The target is a restriction endonuclease, or possibly one domain of it, from the Terrabacteria group. The antibody Fv studied here sits on a site formed by strands, neighbouring helices and the loops between them. All structures and outcomes come from computer prediction, with nothing measured at the bench.

Target sequence: MKARHAPASNDFGADLILEGNERIVIQAKRYSSKEGIKAVQEIYSARGYYKAQTAWVITNNYFTSQAIKLAESTDIQLIDRNKLVDMILNSNNPK

Starting design: VH: EVQLVQSGAEVKKPGASVKVSCKASGYTITNNYTYWVRQAPGQGLEWIGEIWAGFNSTNFNEKFKSRATLTVDTSTSTAYLELSSLRSEDTAVYYCARGNVWTYWGQGTLVTVSS VL: DIQMTQSPSSLSASVGDRVTITCKASQNIDDVVAWFQQKPGKAPKGLIYSTDVLRSGVPSRFSGSGSGTDFTLTISSLQPEDFATYYCQQYYRSPYTFGQGTKVEIK

Folding the sequences together gives this model.
């Protein structure tokens, strides 16, 4: 799997594109407050534009209830601070 | 409509292994985590672990880490929990669940471990 | 690990009663609490997430409140179909944990 930054343009809503058997678009946010619905709307659009199979939003903070509601209906994975810590602590976590 | 349909009930002897399936429809199984929980008779719910095949991410409750294996077959949209070295206290209904807020649940699979 | 302690473990109530179930977390979990209803032989059914967000299709007599460590599920006017066991869950940080359950029985 190979990662690349999406273009610096703000019109397509993705920060990273992972290339492999599937294309994954990712938006990474670094805010002092909860991540709102806009990030989910942007990555939803980016999934279509980049013809990606998978879309997720990562934050070092938390998501608002409205962001969560939209992500649940659009099949977008949300990764908040605590989930991110879990992924880091358990990456390459064989049993 | 999102559905999770699990395999049928199993009866096992101590020391054996069991593999429970969870077939997903109405969504792409690689887009989110699949969670596994269990419920012993008359007891509460216990989280076993989670898998996100789209990112090769797994995480386990330490209690099960040495005995549990989580996999996903993307071609059949099916998640699997395998639990080895079974004991009588592993008798439970096993559930799969999905969603950022655990919205969707399978119907459960009863696994009975008896000598 | 985060412990979730429900009270009471069981209660008896009549149709029309106001029912309150509490759940206490052993440490701060912000608002990252869900409530589930379970009837015998069935999978848990989600009622509420994020402390107070009512799931689609769940009657408005169900509500949630709290923050930090103390959380409450309220049924404002108990109906016959509400006799079940209720669980709180923290999904704030792994290992994700559930309360021990509260059985609501007909009086």

Numbering is sequential along each chain. Binder residues carry the prefix VH or VL, and residues without a prefix belong to the target. Each variant is built on the current lead, the best design so far, and compared with it.

## Variant 1

Q: What do VL R93G and VL S94P do in CDR-L3?

A: The pair is predicted to be strongly deleterious. VL S94 hydrogen-bonds to D86, while VL R93 has no stable contact. The variant cannot be placed reliably, perhaps because flexible glycine beside rigid proline reshapes the loop.

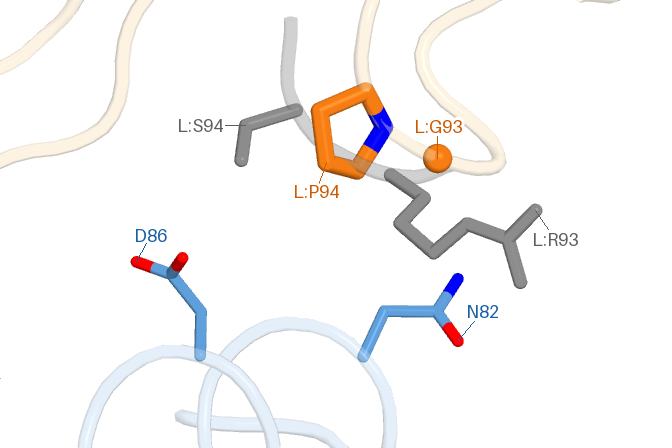
VL R93G and VL S94P near N82 and D86, with old side chains gray, new ones orange and target residues blue. Throughout, dashed lines are the polar contacts of just the one model drawn; the text follows the consensus of the predictions, so the two can differ.

## Variant 2

Q: How do VH G54A in CDR-H2 and VL Y92W in CDR-L3 fare?

A: They are predicted to be beneficial, and both carry forward. Alanine packs on W56, where glycine only grazed I24. Tryptophan keeps the backbone hydrogen bond to N82 and adds packing on Y62. Either edit may help by covering an aromatic surface.

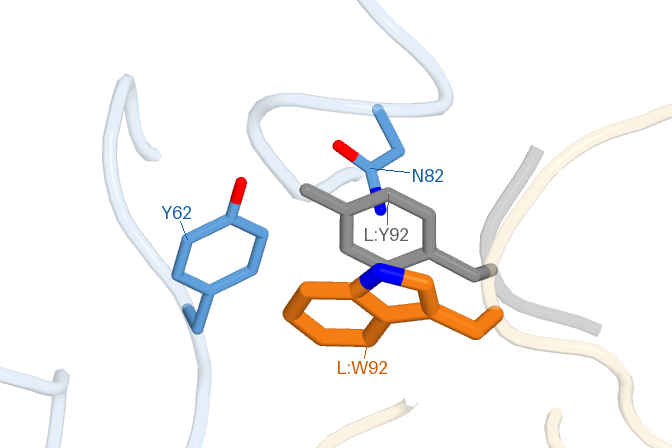
VL Y92W with Y62 and N82.

## Variant 3

Q: What follows from VH Y35Q, VH F55I, VH N100M and VH T103F, spread over the heavy-chain loops?

A: The set is predicted to be strongly deleterious, and no dependable pose emerges. In the current lead, VH Y35 hydrogen-bonds to K83, VH F55 packs on W56 and M87, VH N100 bonds to Q77 and the backbone of I76 and L78, and VH T103 bonds to E72. Methionine and phenylalanine cannot replace those CDR-H3 bonds, a plausible cause.

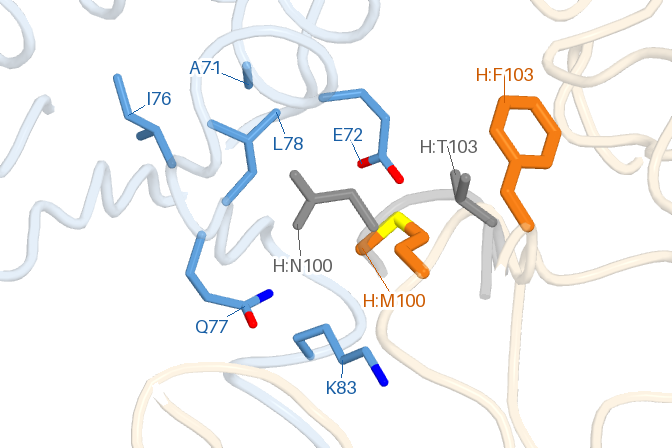
VH N100M and VH T103F, overlaid on the earlier pose, near E72, I76, Q77 and L78.

## Variant 4

Q: What happens when VH T28V and VH Y33F remove hydroxyls from CDR-H1?

A: The change is predicted to be neutral, so the current lead stays. Valine packs on E22 without threonine's hydrogen bond. Phenylalanine retains packing on K83 and reaches M87, though the backbone bond to Q77 drops out. Neither hydroxyl appears essential.

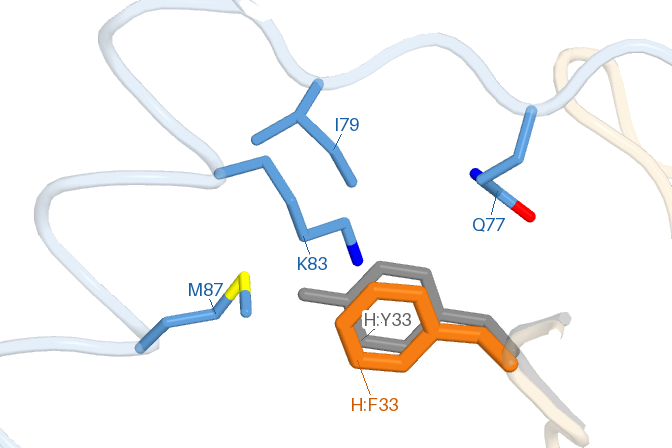
VH Y33F with Q77, K83 and M87.

## Variant 5

Q: How do VH N31G and VH N32H in CDR-H1 combine with VH F55L and VH T103S?

A: This combination is predicted to be beneficial and becomes the current lead. Glycine gives up asparagine's hydrogen bonds to E22 and T54 but keeps the backbone bond to W56. Histidine trades a bond to Q77 for packing on D75. Leucine still covers W56 and M87, and serine still bonds to E72. CDR-H1 may settle more easily, though no edit can be credited alone.

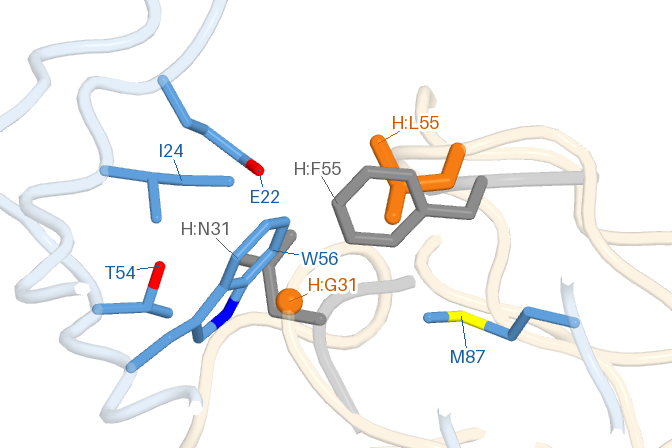
VH N31G and VH F55L with E22, T54, W56 and M87.

## Variant 6

Q: What about VH A54V with VL D30Y in CDR-L1?

A: Together they are predicted to be neutral and are not kept. Valine packs on M1 as well as W56, but VH L55 loses W56, and tyrosine forfeits the salt bridge to K34. Gains and losses may cancel.

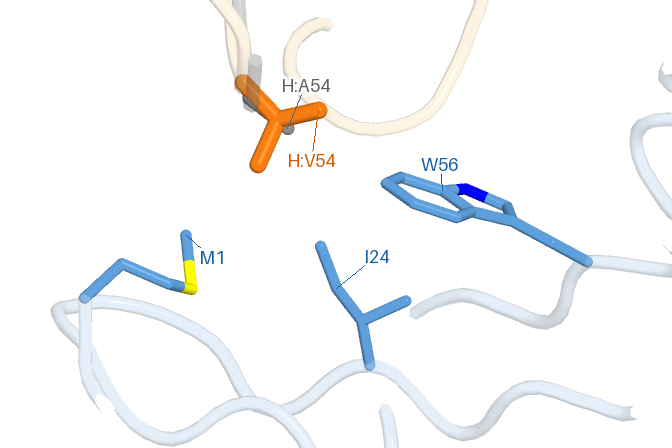
VH A54V with M1, I24 and W56.

## Variant 7

Q: What do VH T30I in CDR-H1 and VH N100G in CDR-H3 do?

A: They are predicted to be strongly deleterious, leaving the pose uncertain. Isoleucine cannot make threonine's hydrogen bond to E22. Glycine lacks the amide that ties VH N100 to I76, Q77 and L78, which again suggests an anchoring role.

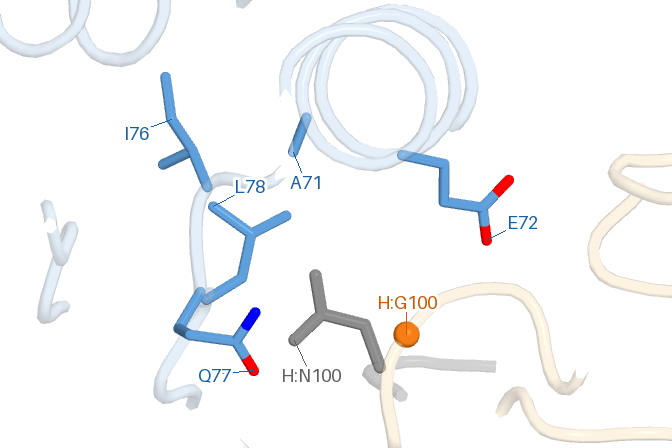
VH N100G with I76, Q77 and L78.

## Variant 8

Q: How does the design respond to VH G31R and VL D30E?

A: The response is predicted to be deleterious. Arginine forms salt bridges with E22 and D75 and hydrogen bonds with Q53 and T54. However, the backbone bond to W56 goes, VH H32 leaves D75, and the VL glutamate only brushes K34. The new pairings apparently fail to repay these losses.

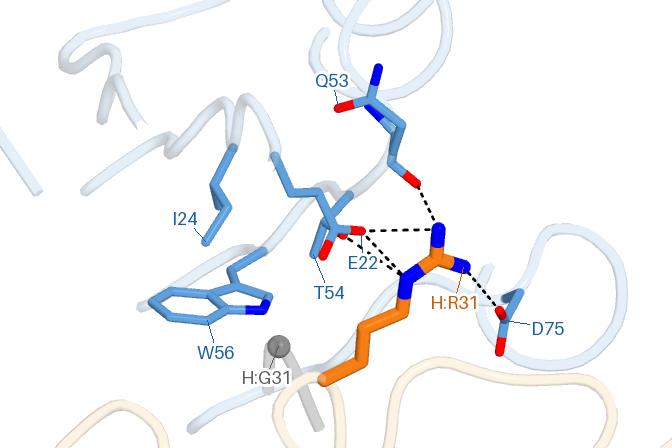
VH G31R with E22, Q53, T54, W56 and D75.

## Variant 9

Q: What comes of VH W52L and VH S57G in CDR-H2?

A: Both carry forward, as the pair is predicted to be beneficial. Leucine keeps tryptophan's packing on W56 but gives up I79 and M87, while glycine drops serine's faint touch on M87. The contacts do not explain the gain.

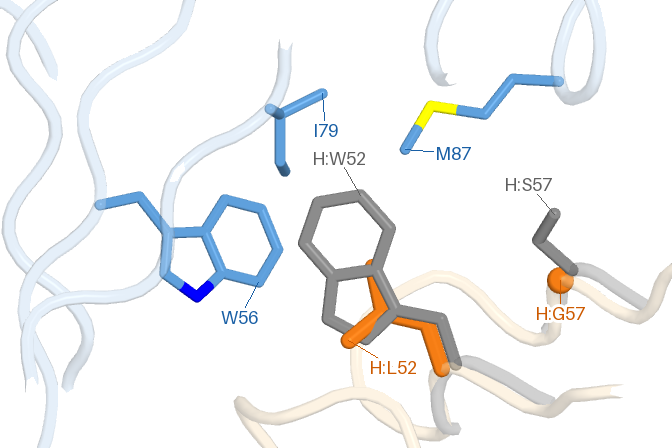
VH W52L and VH S57G with W56, I79 and M87.

## Variant 10

Q: How do VH G31Q, VH Y33K and VH Y35P fare with VL S50D in CDR-L2?

A: They are predicted to be strongly deleterious, with no reliable placement. Both tyrosines engage K83 in the current lead, whereas VL S50 only skims I68. Lysine could repel K83, and proline could distort the strand that follows CDR-H1.

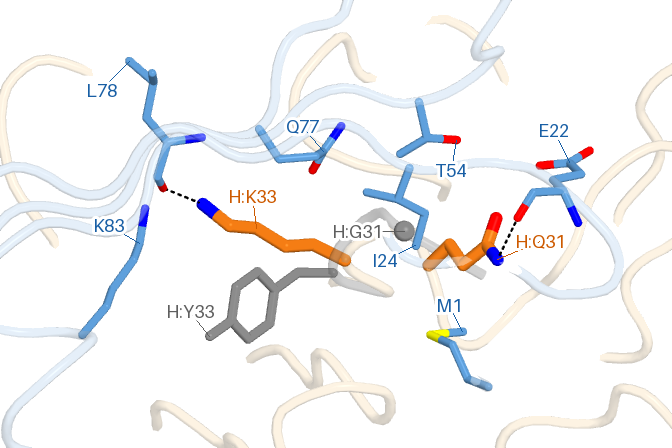
VH G31Q and VH Y33K near E22, T54, Q77 and K83.

## Variant 11

Q: What is the effect of VH G31Y with VH R98F in CDR-H3?

A: It is predicted to be strongly deleterious. Tyrosine spreads over M1, E22, I24, T54 and W56, but VH T30 loses its bond to E22. Phenylalanine abolishes the salt bridge to D75, and VH H32 also leaves that residue. Extra packing seems a poor substitute for these polar links.

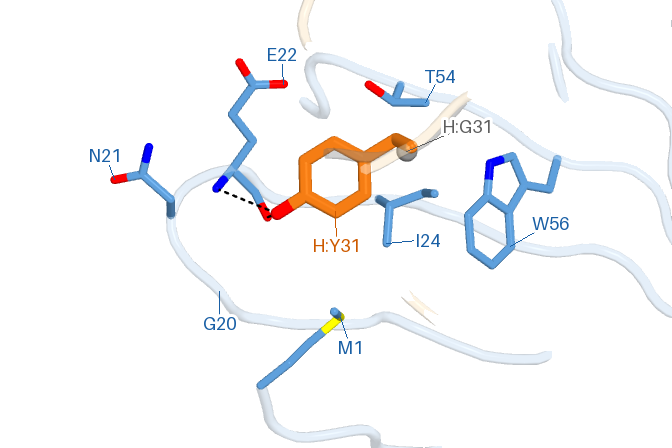
VH G31Y with M1, E22, I24, T54 and W56.

## Variant 12

Q: And VH G31Y alongside VH T28N, VH N59I and VL S50R?

A: This set too is predicted to be strongly deleterious. Tyrosine again packs broadly, and asparagine bonds to E22 while VH T30 lets go. Isoleucine retains packing on D86 and N90 but cannot hydrogen-bond to them. Arginine reaches Y62 yet lies near the like-charged K34. Any of these costs could contribute.

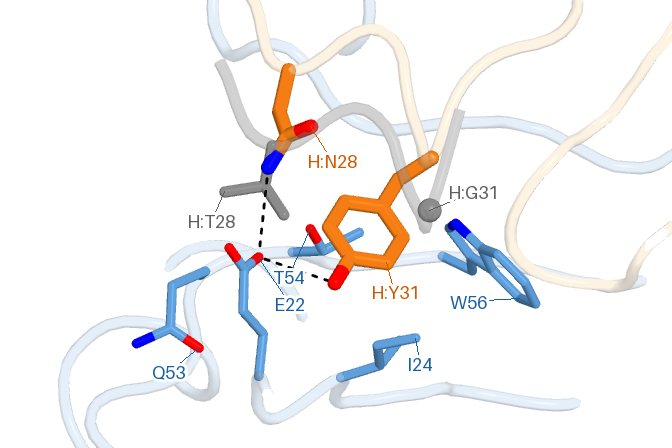
VH G31Y and VH T28N with E22, I24, T54 and W56.

## Variant 13

Q: What do VH Y33D and VL R93S bring?

A: They are predicted to be deleterious. Aspartate gains a salt bridge to K83 but loses the ring's packing on Q77 and K83, while serine still touches N82. Since phenylalanine was tolerated, VH position 33 may prefer a ring to a charge.

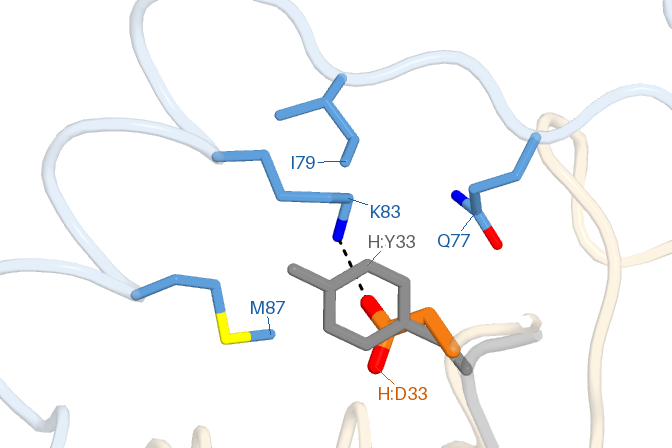
VH Y33D with Q77 and K83.

## Variant 14

Q: What happens on shortening side chains with VH L55V and VL S94A?

A: The outcome is predicted to be neutral, and the current lead is retained. Valine holds W56 but loses M87, and alanine cannot hydrogen-bond to D86. That bond looks dispensable, so its loss is unlikely to explain variant 1.

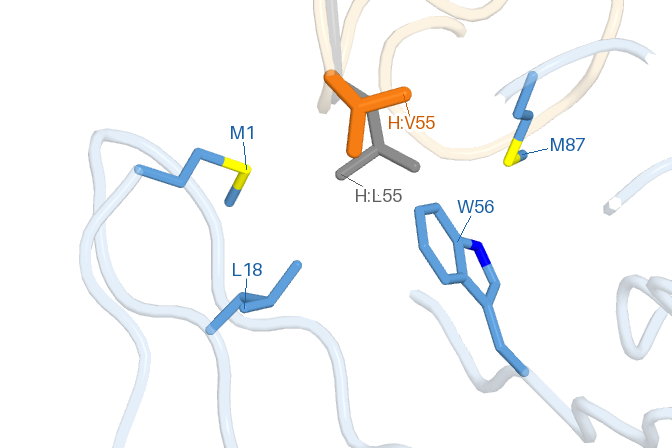
VH L55V with W56 and M87.

## Variant 15

Q: How do VH G31I and VH V101T in CDR-H3 perform?

A: The pair is predicted to be strongly deleterious. Isoleucine adds packing on I24, T54 and W56, and threonine adds hydrogen bonds to E72, which valine only packed against. Meanwhile VH T28 loses Q53 and VH T30 loses E22, so bulk at VH position 31 may displace its neighbours.

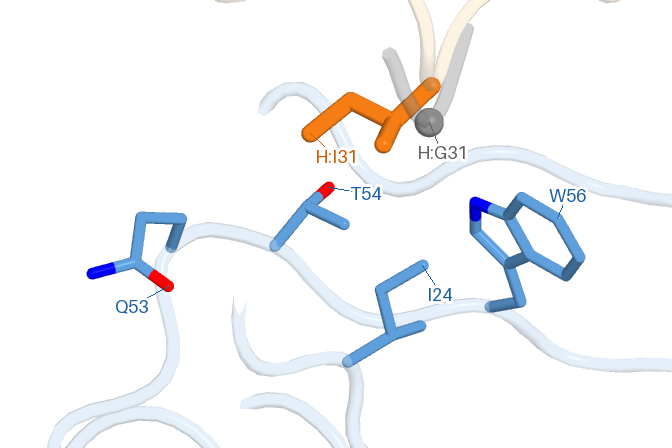
VH G31I with I24, T54 and W56.

## Variant 16

Q: What results from VH Y35K, VH V101A, VL R93Y and VL Y96N?

A: The result is predicted to be deleterious. Alanine stays on E72, but the other new residues find no lasting partner. VL R93's packing on N82 disappears, as do the hydrogen bonds from VH Y35 and VL Y96 to K83. Stripping partners from K83 is a likely cost.

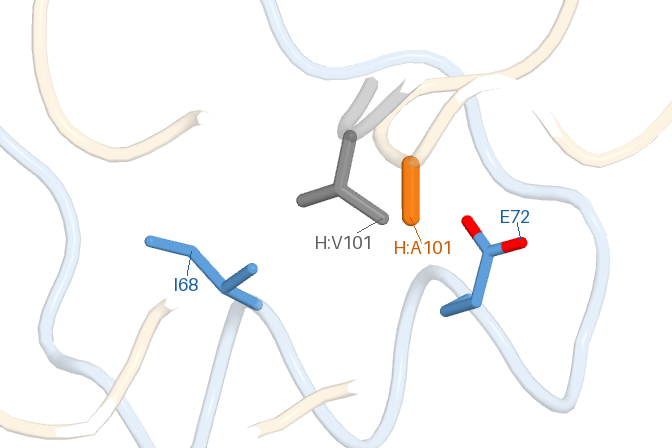
VH V101A with I68 and E72.

## Variant 17

Q: What do VH G31D and VH A54Y do together?

A: They are predicted to be deleterious. Aspartate hydrogen-bonds to T54, and tyrosine extends beyond W56 to M1, L18 and I24. Once more VH T28 loses Q53 and VH T30 loses E22, suggesting that the larger side chains unsettle CDR-H1.

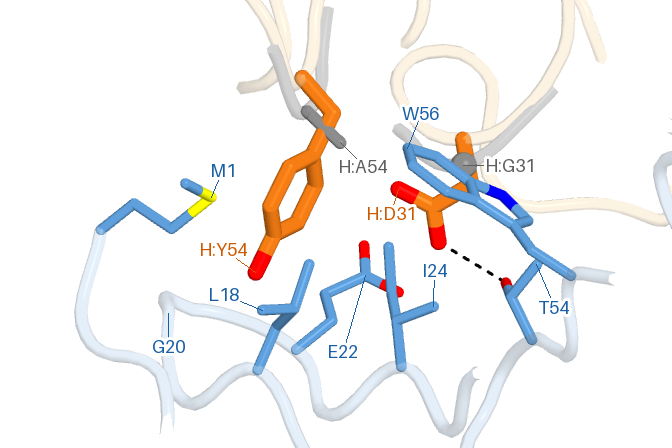
VH G31D and VH A54Y with M1, L18, E22, I24, T54 and W56.

## The overall best design

Variant 9 is the best, with a confidently modelled interface that is predicted to be far better than the start. It carries VH N31G, VH N32H, VH W52L, VH G54A, VH F55L, VH S57G, VH T103S and VL Y92W.

Final design: VH: EVQLVQSGAEVKKPGASVKVSCKASGYTITGHYTYWVRQAPGQGLEWIGEILAALNGTNFNEKFKSRATLTVDTSTSTAYLELSSLRSEDTAVYYCARGNVWSYWGQGTLVTVSS VL: DIQMTQSPSSLSASVGDRVTITCKASQNIDDVVAWFQQKPGKAPKGLIYSTDVLRSGVPSRFSGSGSGTDFTLTISSLQPEDFATYYCQQYWRSPYTFGQGTKVEIK

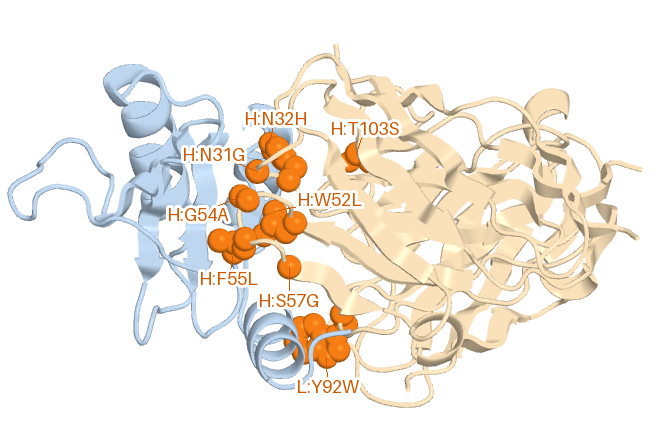
The whole final complex, with the target pale blue, the binder pale orange and side chains that differ from the start as orange spheres.

## What this target wants

Because edits came in groups, single-position lessons are inferences. The predictions favor a polar core: VH N100 against I76 to L78, VH R98 paired with D75, a small hydroxyl at VH 103 for E72, and VH N59 on D86 and N90. Around K83 they favor a ring at VH 33, the hydroxyls of VH Y35 and VL Y96, and the charge of VH E50.

They also favor modest aliphatic side chains at VH 52, 54 and 55 over W56, tryptophan at VL 92 against Y62, and glycine at VH 31, with VH T30 reaching E22. Every variant replacing that glycine fared worse, even when it added contacts. The predictions argue against bulk there, against removing the core's polar groups, and against proline at VH 35 or VL 94.